Researcher: This site on the CutA-like periplasmic cation tolerance protein from Fokinia mixes acidic, basic and hydrophobic side chains, mostly on helices. A nanobody has to cover the greasy parts without stranding charges.

The target sequence: MISIIYTTFQTTHDAKEIAMKILHEKLAFCVNLIPGAQSFYLSEGKMQNIEEVVLLIKTVEKCEDNLMKFISVHHPYDIPFIAKIASIPKDKCNDLYVNWLQTSEQHNFS

The starting nanobody: DVQLQASGGGSVQAGGSLRLSCVASQNLFDFQAMGWYRQVPGSQRERVALIDGGDTFYAGSVEGRFTISRDNAKNSIYLQMNNLKPEDSAVYYCRAYKDRHYWGQGTQVTVSS

Predicted starting complex, target first:
Amino acid sequence: MISIIYTTFQTTHDAKEIAMKILHEKLAFCVNLIPGAQSFYLSEGKMQNIEEVVLLIKTVEKCEDNLMKFISVHHPYDIPFIAKIASIPKDKCNDLYVNWLQTSEQHNFS
Amino acid sequence: DVQLQASGGGSVQAGGSLRLSCVASQNLFDFQAMGWYRQVPGSQRERVALIDGGDTFYAGSVEGRFTISRDNAKNSIYLQMNNLKPEDSAVYYCRAYKDRHYWGQGTQVTVSS
């Protein structure tokens, strides 16, 4: 199973810093940074509108708990949103990517 | 219960330096991460620096000017703030993670032109 974890950051600097650490710690195989998200929410009855950077983190099921904890511990927000948004069977992903991921798994967990 | 005591704030002219201290009620080995946040009235708290083992994280606005460090013997973390700017004026809070996040009381830093 390939898992996609979603979280957001206020700045590209914060997002990039965490993304590089996640990969260095072998908690994921690929991280996408998507800047320019517009986030709307109510706070104390007032509409808030902020710009955020979306992180999409591609990992495997066995890394999920450690990855979620790592993000929670190091996230700059007081109350961050951190969630698994997809669980993808490997037979629903293209062969070249699955082969690359399996090779990377063997190196990370051997 | 975890208690964090922040100190070292004060007034300084731009270009000056301050060192903040945060003393924990438990051994620092009990914490997985510790750090500094700051808040200006009317704004959210923003992370300034974080230390977890050998890893450090800095806000872009302070990178190269601020240094977080740890002294396990004194159960303390520090924030060395060099080349201070008026925009660094804020209440600074220390935070630590064990089973959840714990906050210290704030210490005021004021940087005048």
């Amino acid at each position: 199973m390939i898992s996609i974890i979603y979280t957001t950051f206020q700045t590209t600097h914060d997002a990039k810093e965490i993304a590089m650490k996640i990969l260095h710690e072998k908690l994921a195989f690929c991280v996408n940074l998507i800047p320019g998200a517009q986030s709307f929410y109510l706070s104390e009855g007032k509409m808030q509108n902020i710009e955020e950077v979306v992180l999409l983190i591609k990992t495997v099921e066995k890394c999920e708990d450690n990855l979620m904890k790592f993000i929670s511990v190091h996230h700059p927000y007081d109350i961050p949103f951190i969630a698994k948004i997809a669980s993808i069977p490997k037979d629903k992903c293209n062969d070249l990517y699955v082969n690359w991921l399996q090779t990377s798994e063997q190196h990370n967990f051997s | 219960d975890v208690q964090l005591q922040a100190s070292g704030g004060g007034s300084v002219q731009a270009g000056g330096s301050l060192r903040l201290s945060c003393v924990a009620s438990q051994n620092l080995f009990d914490f997985q991460a510790m750090g500094w946040y700051r808040q200006v009235p009317g704004s959210q708290r923003e992370r300034v620096a974080l230390i977890d083992g050998g890893d450090t994280f800095y806000a872009g606005s302070v990178e190269g000017r601020f240094t977080i460090s740890r002294d396990n013997a004194k159960n303390s973390i520090y924030l060395q703030m060099n080349n201070l700017k008026p925009e660094d004026s804020a209440v600074y809070y220390c935070r630590a993670y064990k089973d959840r996040h714990y906050w210290g009381q704030g210490t005021q830093v004021t940087v005048s032109s």

Modeller: Every structure and binding effect here is computed, not measured. Numbering runs sequentially along each chain, without an antibody scheme.

Researcher: The starting binder has no reliable pose, so its CDR2 residue Asp52 has no known partners. Would D52L change binding?

Modeller: Yes, predicted binding is weaker. The pose remains uncertain, so contacts cannot explain why. We keep the start.

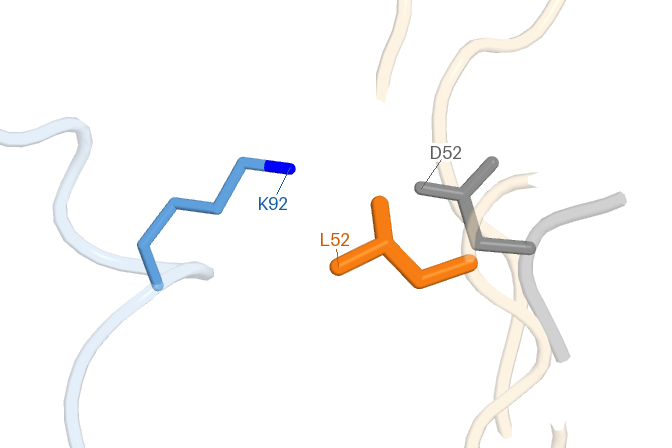
D52L near target Lys92, with the old binder laid onto the new pose, the old side chain gray, the new orange and target residues blue. Only one of the repeated predictions is pictured each time, with dashes for its possible hydrogen bonds; the discussion ignores those that don't recur across predictions.

Researcher: Tyr97 in CDR3 likewise has no assignable contacts. Does Y97R strengthen the hold?

Modeller: Yes, greatly, in the prediction. A well-defined pose appears, with Arg97 hydrogen-bonding to target Ser72 and lying against Val73. Its long, flexible side chain probably reaches a polar anchor that tyrosine cannot use. This becomes the current lead.

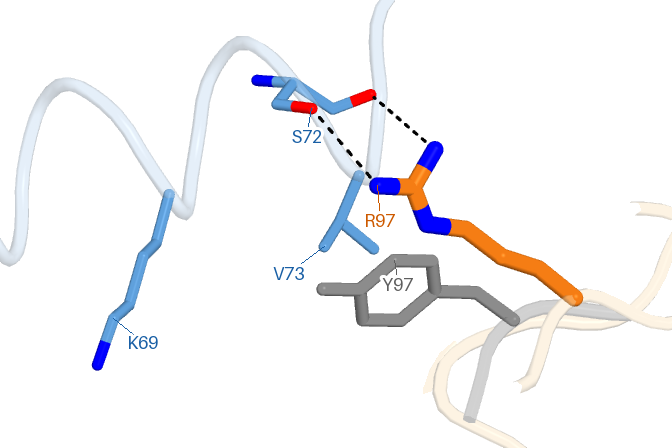
Y97R with target Lys69, Ser72 and Val73.

Researcher: In CDR2, Asp55 forms a salt bridge with target Lys21 but sits near the like-charged Glu25. What's the verdict on D55Y?

Modeller: Neutral, with predicted binding about unchanged. Tyr55 hydrogen-bonds to Glu25 and rests against it, Lys21 and target Phe70. Better packing and less repulsion may just offset the lost bridge. The current lead stays.

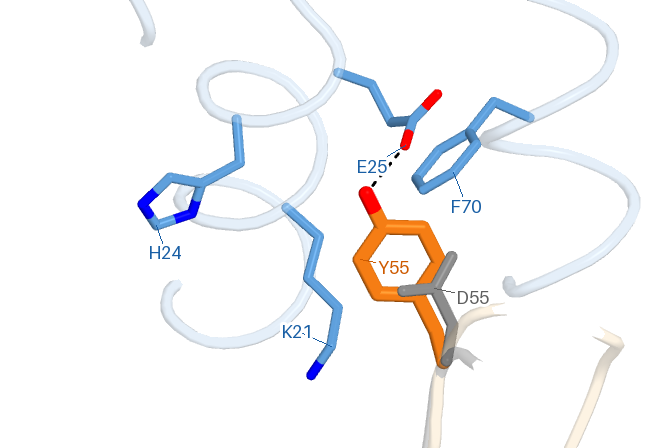
D55Y with target Lys21, His24, Glu25 and Phe70.

Researcher: Nearby, the binder's Phe57 nestles against target Glu17, Ile18, Lys21 and His74. Is D55G/F57N, which also removes Asp55's bridge, predicted to bind more strongly?

Modeller: No, it appears far weaker, with no dependable pose. Losing the ring, the bridge or both could be responsible.

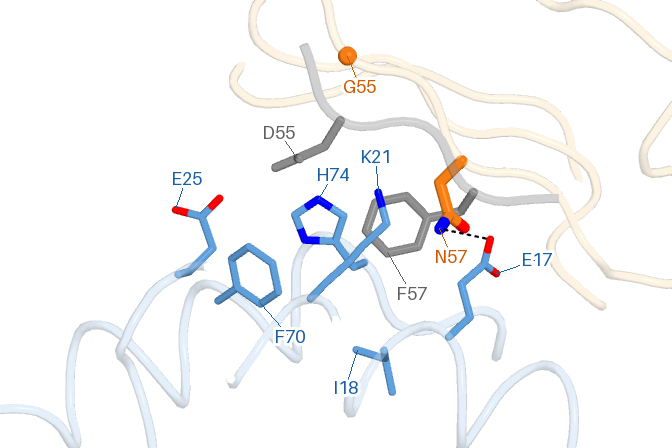
D55G/F57N with target Glu17, Ile18, Lys21, Glu25, Phe70 and His74.

Researcher: His101 in CDR3 only grazes target Asp78. Does H101F raise, lower or preserve binding?

Modeller: It preserves predicted binding. Phe101 makes no lasting contact, so there seems little to gain or lose here. We keep histidine.

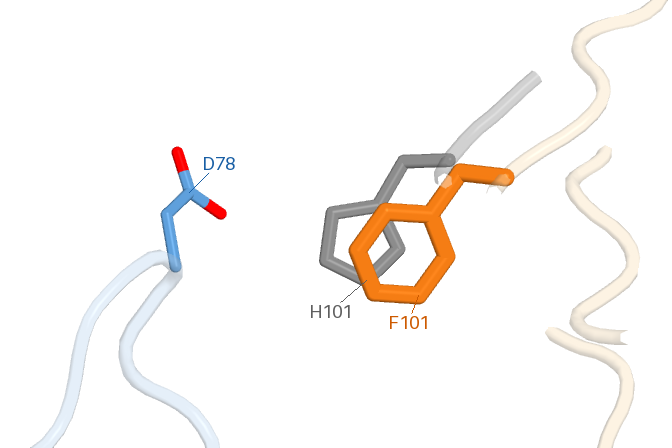
H101F with target Asp78.

Researcher: Ala59 in CDR2 brushes target His13 and Asp14, while Arg97 engages Ser72 and Val73. Does A59P/R97S lose affinity?

Modeller: Yes, predicted affinity drops sharply and the pose becomes uncertain. Serine is probably too short to replace arginine, though proline could also strain the backbone.

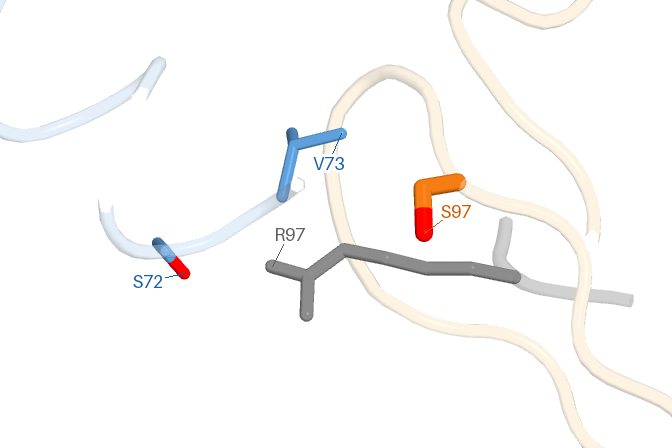
R97S with target Ser72 and Val73.

Researcher: In CDR2, Leu50 leans on target His74, and Thr56 has a backbone hydrogen bond to target Lys21. Would L50M/T56P bind differently?

Modeller: Yes, far more weakly in the prediction, with no settled pose. Proline may bend the backbone away from Lys21, or methionine may fit less snugly.

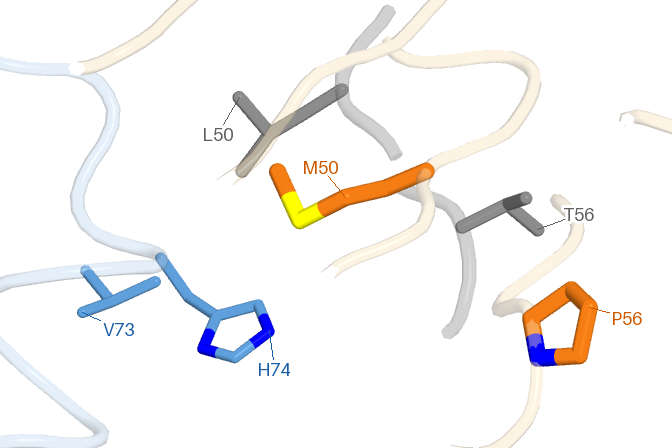
L50M/T56P with target Val73 and His74.

Researcher: Phe29 in CDR1 has no steady partner, unlike Arg97 at target Ser72. Does F29D/R97Y strengthen the hold?

Modeller: No, computed binding gets much weaker and no clear pose remains. Restoring the starting tyrosine probably explains it, although Asp29 isn't tested separately.

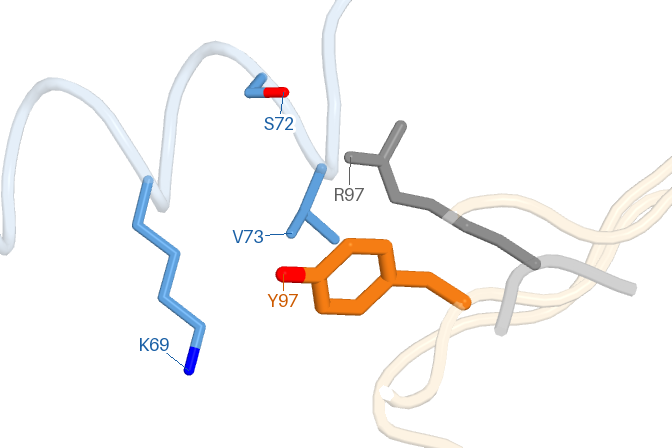
R97Y with target Lys69, Ser72 and Val73.

Researcher: The binder's Leu50, Asp52 and Phe57 all touch target His74, Asp52 with a hydrogen bond. What's the verdict on L50I/D52L/F57V?

Modeller: Unfavourable, with far weaker predicted binding and no reliable pose. Leucine cannot make that bond, valine covers less than a ring, and isoleucine branches differently. Their shares can't be separated.

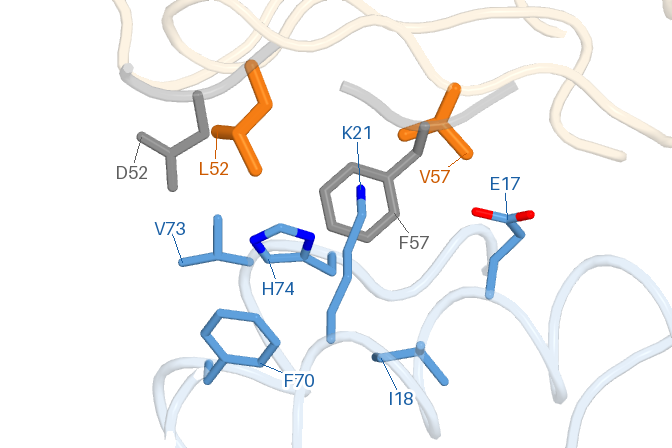
D52L and F57V with target Glu17, Ile18, Lys21, Phe70, Val73 and His74.

Researcher: In CDR2, Tyr58 hydrogen-bonds through its backbone to target His13 and Glu17, and Ala59 skims His13 and Asp14. Is Y58H/A59L predicted to bind more strongly?

Modeller: No, it appears much weaker, and its placement is uncertain. Histidine could keep backbone bonds, so perhaps the loop shifts or leucine crowds the target.

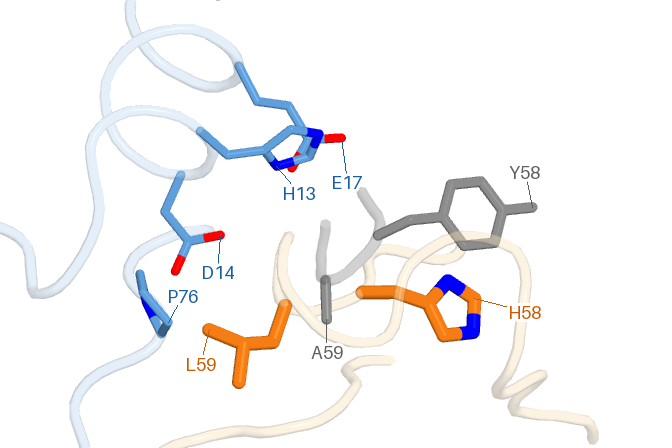
Y58H/A59L with target His13, Asp14, Glu17 and Pro76.

Researcher: The current lead still has Asp55 between target Lys21 and Glu25, and His101 grazing Asp78. Does D55Y/H101F raise, lower or preserve binding?

Modeller: It raises predicted binding, although neither change did alone. Tyr55 hydrogen-bonds to Glu25 and packs against it and Phe70. Phe101 only brushes Asp78, but Arg95 in CDR3 gains a salt bridge to that aspartate. The pair may seat the binder a little differently. Both changes enter the current lead.

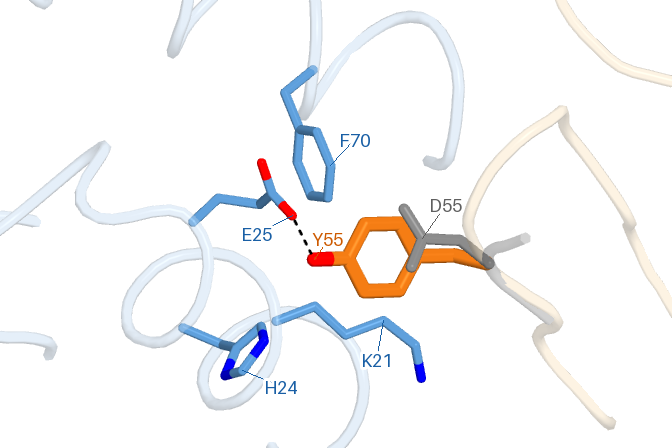
D55Y with target Lys21, His24, Glu25 and Phe70.

Researcher: Phe29 in CDR1, Gly54 in CDR2 and Arg100 in CDR3 all lack steady target contacts. Does F29D/G54D/R100T lose affinity?

Modeller: No, it gains predicted affinity and becomes the current lead. The replacements make no lasting contacts either, so the interface doesn't explain it. A more negative charge or altered loop shapes might contribute.

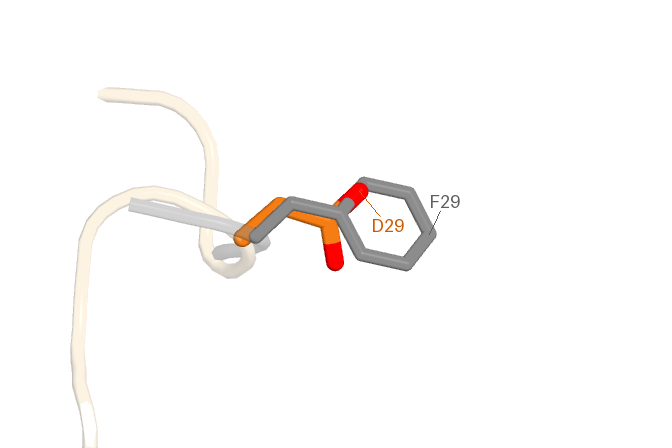
F29D, with no target residue close enough to draw.

Researcher: Leu50 still rests on target His74, and Thr56's backbone bonds to Lys21. Would L50Y/T56L bind differently?

Modeller: Yes, it is expected to bind far more weakly, without a trustworthy pose. Tyrosine may be too bulky beside His74, or losing the beta-branched threonine may disturb the backbone.

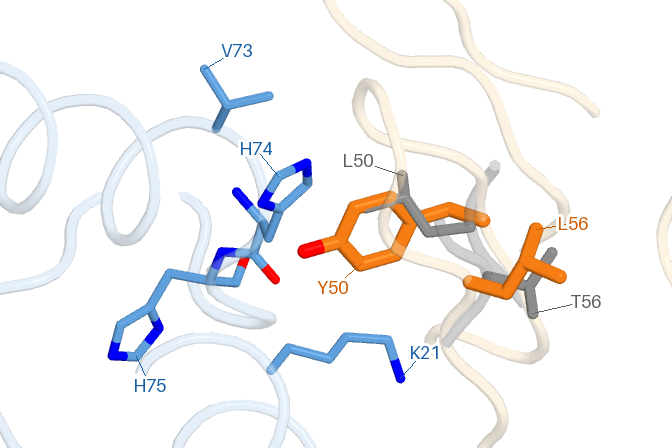
L50Y/T56L, laid onto the earlier design's pose, with target Lys21, Val73, His74 and His75.

Researcher: Phe57 covers target Glu17, Ile18, Lys21 and His74. Does F57L alone strengthen the hold?

Modeller: No, modelled binding gets far weaker and the pose is no longer defined. Leucine is hydrophobic too, which suggests this patch needs the ring's broad, flat face.

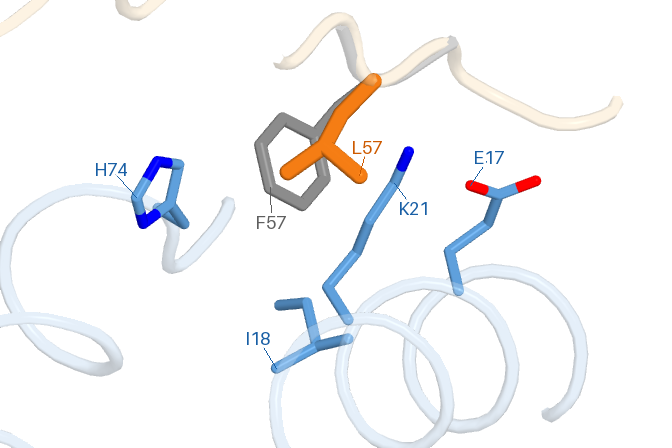
F57L with target Glu17, Ile18, Lys21 and His74.

Researcher: That same ring touches both acidic Glu17 and basic Lys21 on the target. What's the verdict on F57R?

Modeller: Unfavourable, with much weaker predicted binding and no firm pose. Any attraction to Glu17 apparently fails to make up for the ring, and charge may sit poorly beside Ile18 and Lys21.

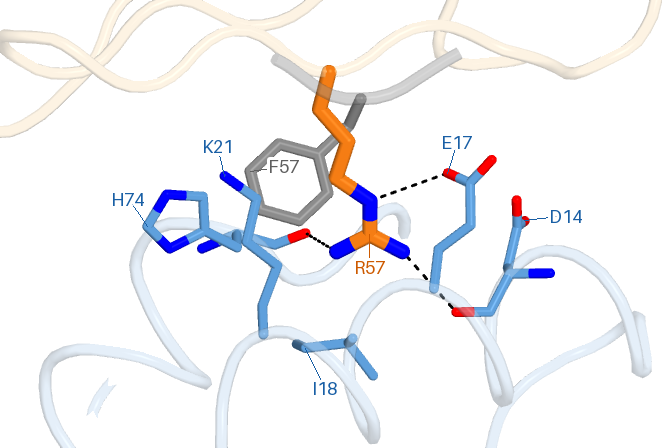
F57R with target Asp14, Glu17, Ile18, Lys21 and His74.

Researcher: Leu50 touches target His74, Arg97 hydrogen-bonds to Ser72's side chain and backbone, and Phe101 skims Asp78. Is L50Y/R97G/F101M predicted to bind more strongly?

Modeller: No, it appears far weaker, with no convincing pose. Glycine removes the Ser72 anchor, a likely cause, but the other changes may add to the loss.

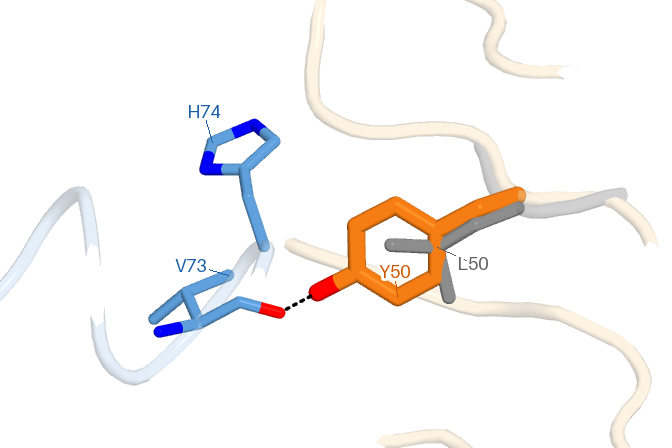
L50Y with target Val73 and His74.

Researcher: Take Leu50 alone, against target His74. Does L50E raise, lower or preserve binding?

Modeller: It lowers predicted binding greatly, leaving the pose uncertain. Glutamate might pair with histidine, but burying its charge in place of nonpolar packing probably costs more.

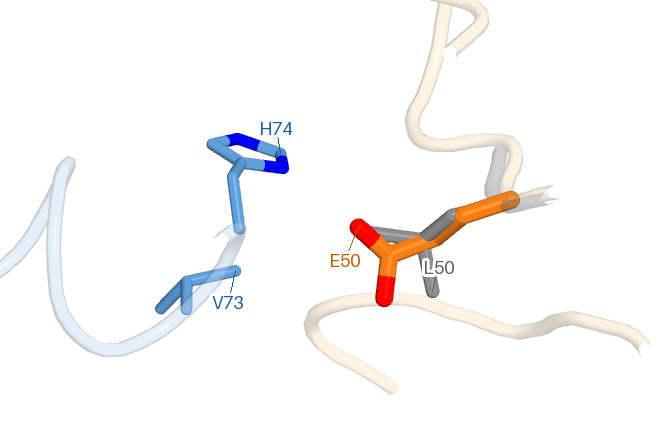
L50E with target Val73 and His74.

Researcher: Which candidate is best overall?

Modeller: The one carrying F29D/G54D/D55Y/Y97R/R100T/H101F. It has a confidently modelled interface and far better predicted binding than the start.

Its sequence: DVQLQASGGGSVQAGGSLRLSCVASQNLDDFQAMGWYRQVPGSQRERVALIDGDYTFYAGSVEGRFTISRDNAKNSIYLQMNNLKPEDSAVYYCRARKDTFYWGQGTQVTVSS

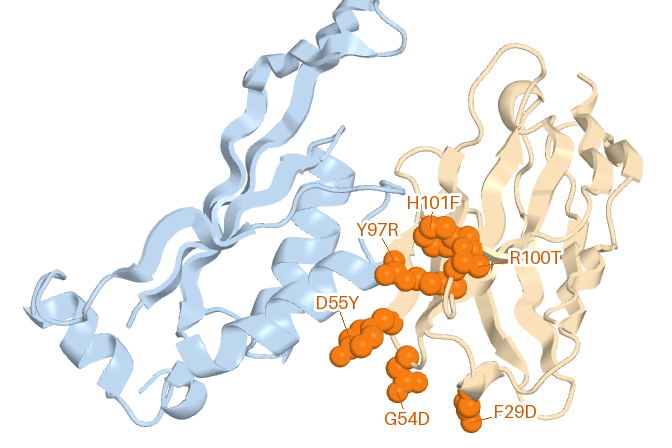
The final complex, target pale blue and binder pale orange, with side chains that differ from the start as orange spheres.

Researcher: So what does this target want from a binder?

Modeller: The predictions most clearly favor arginine at binder position 97, reaching target Ser72, and phenylalanine at 57, spanning target Glu17, Ile18, Lys21 and His74. That histidine is also surrounded by the binder's nonpolar Leu50, hydrogen-bonding Asp52 and framework Arg47, which bonds to its backbone.

They also favor Tyr55 against target Glu25 and Phe70 when paired with Phe101, a combination that brings binder Arg95 to target Asp78. The backbones of binder Thr56 and Tyr58 hold target Lys21 and Glu17, so that stretch seems best kept in shape. They disfavor shrinking or charging position 57, putting an acid at 50 and giving up Arg97.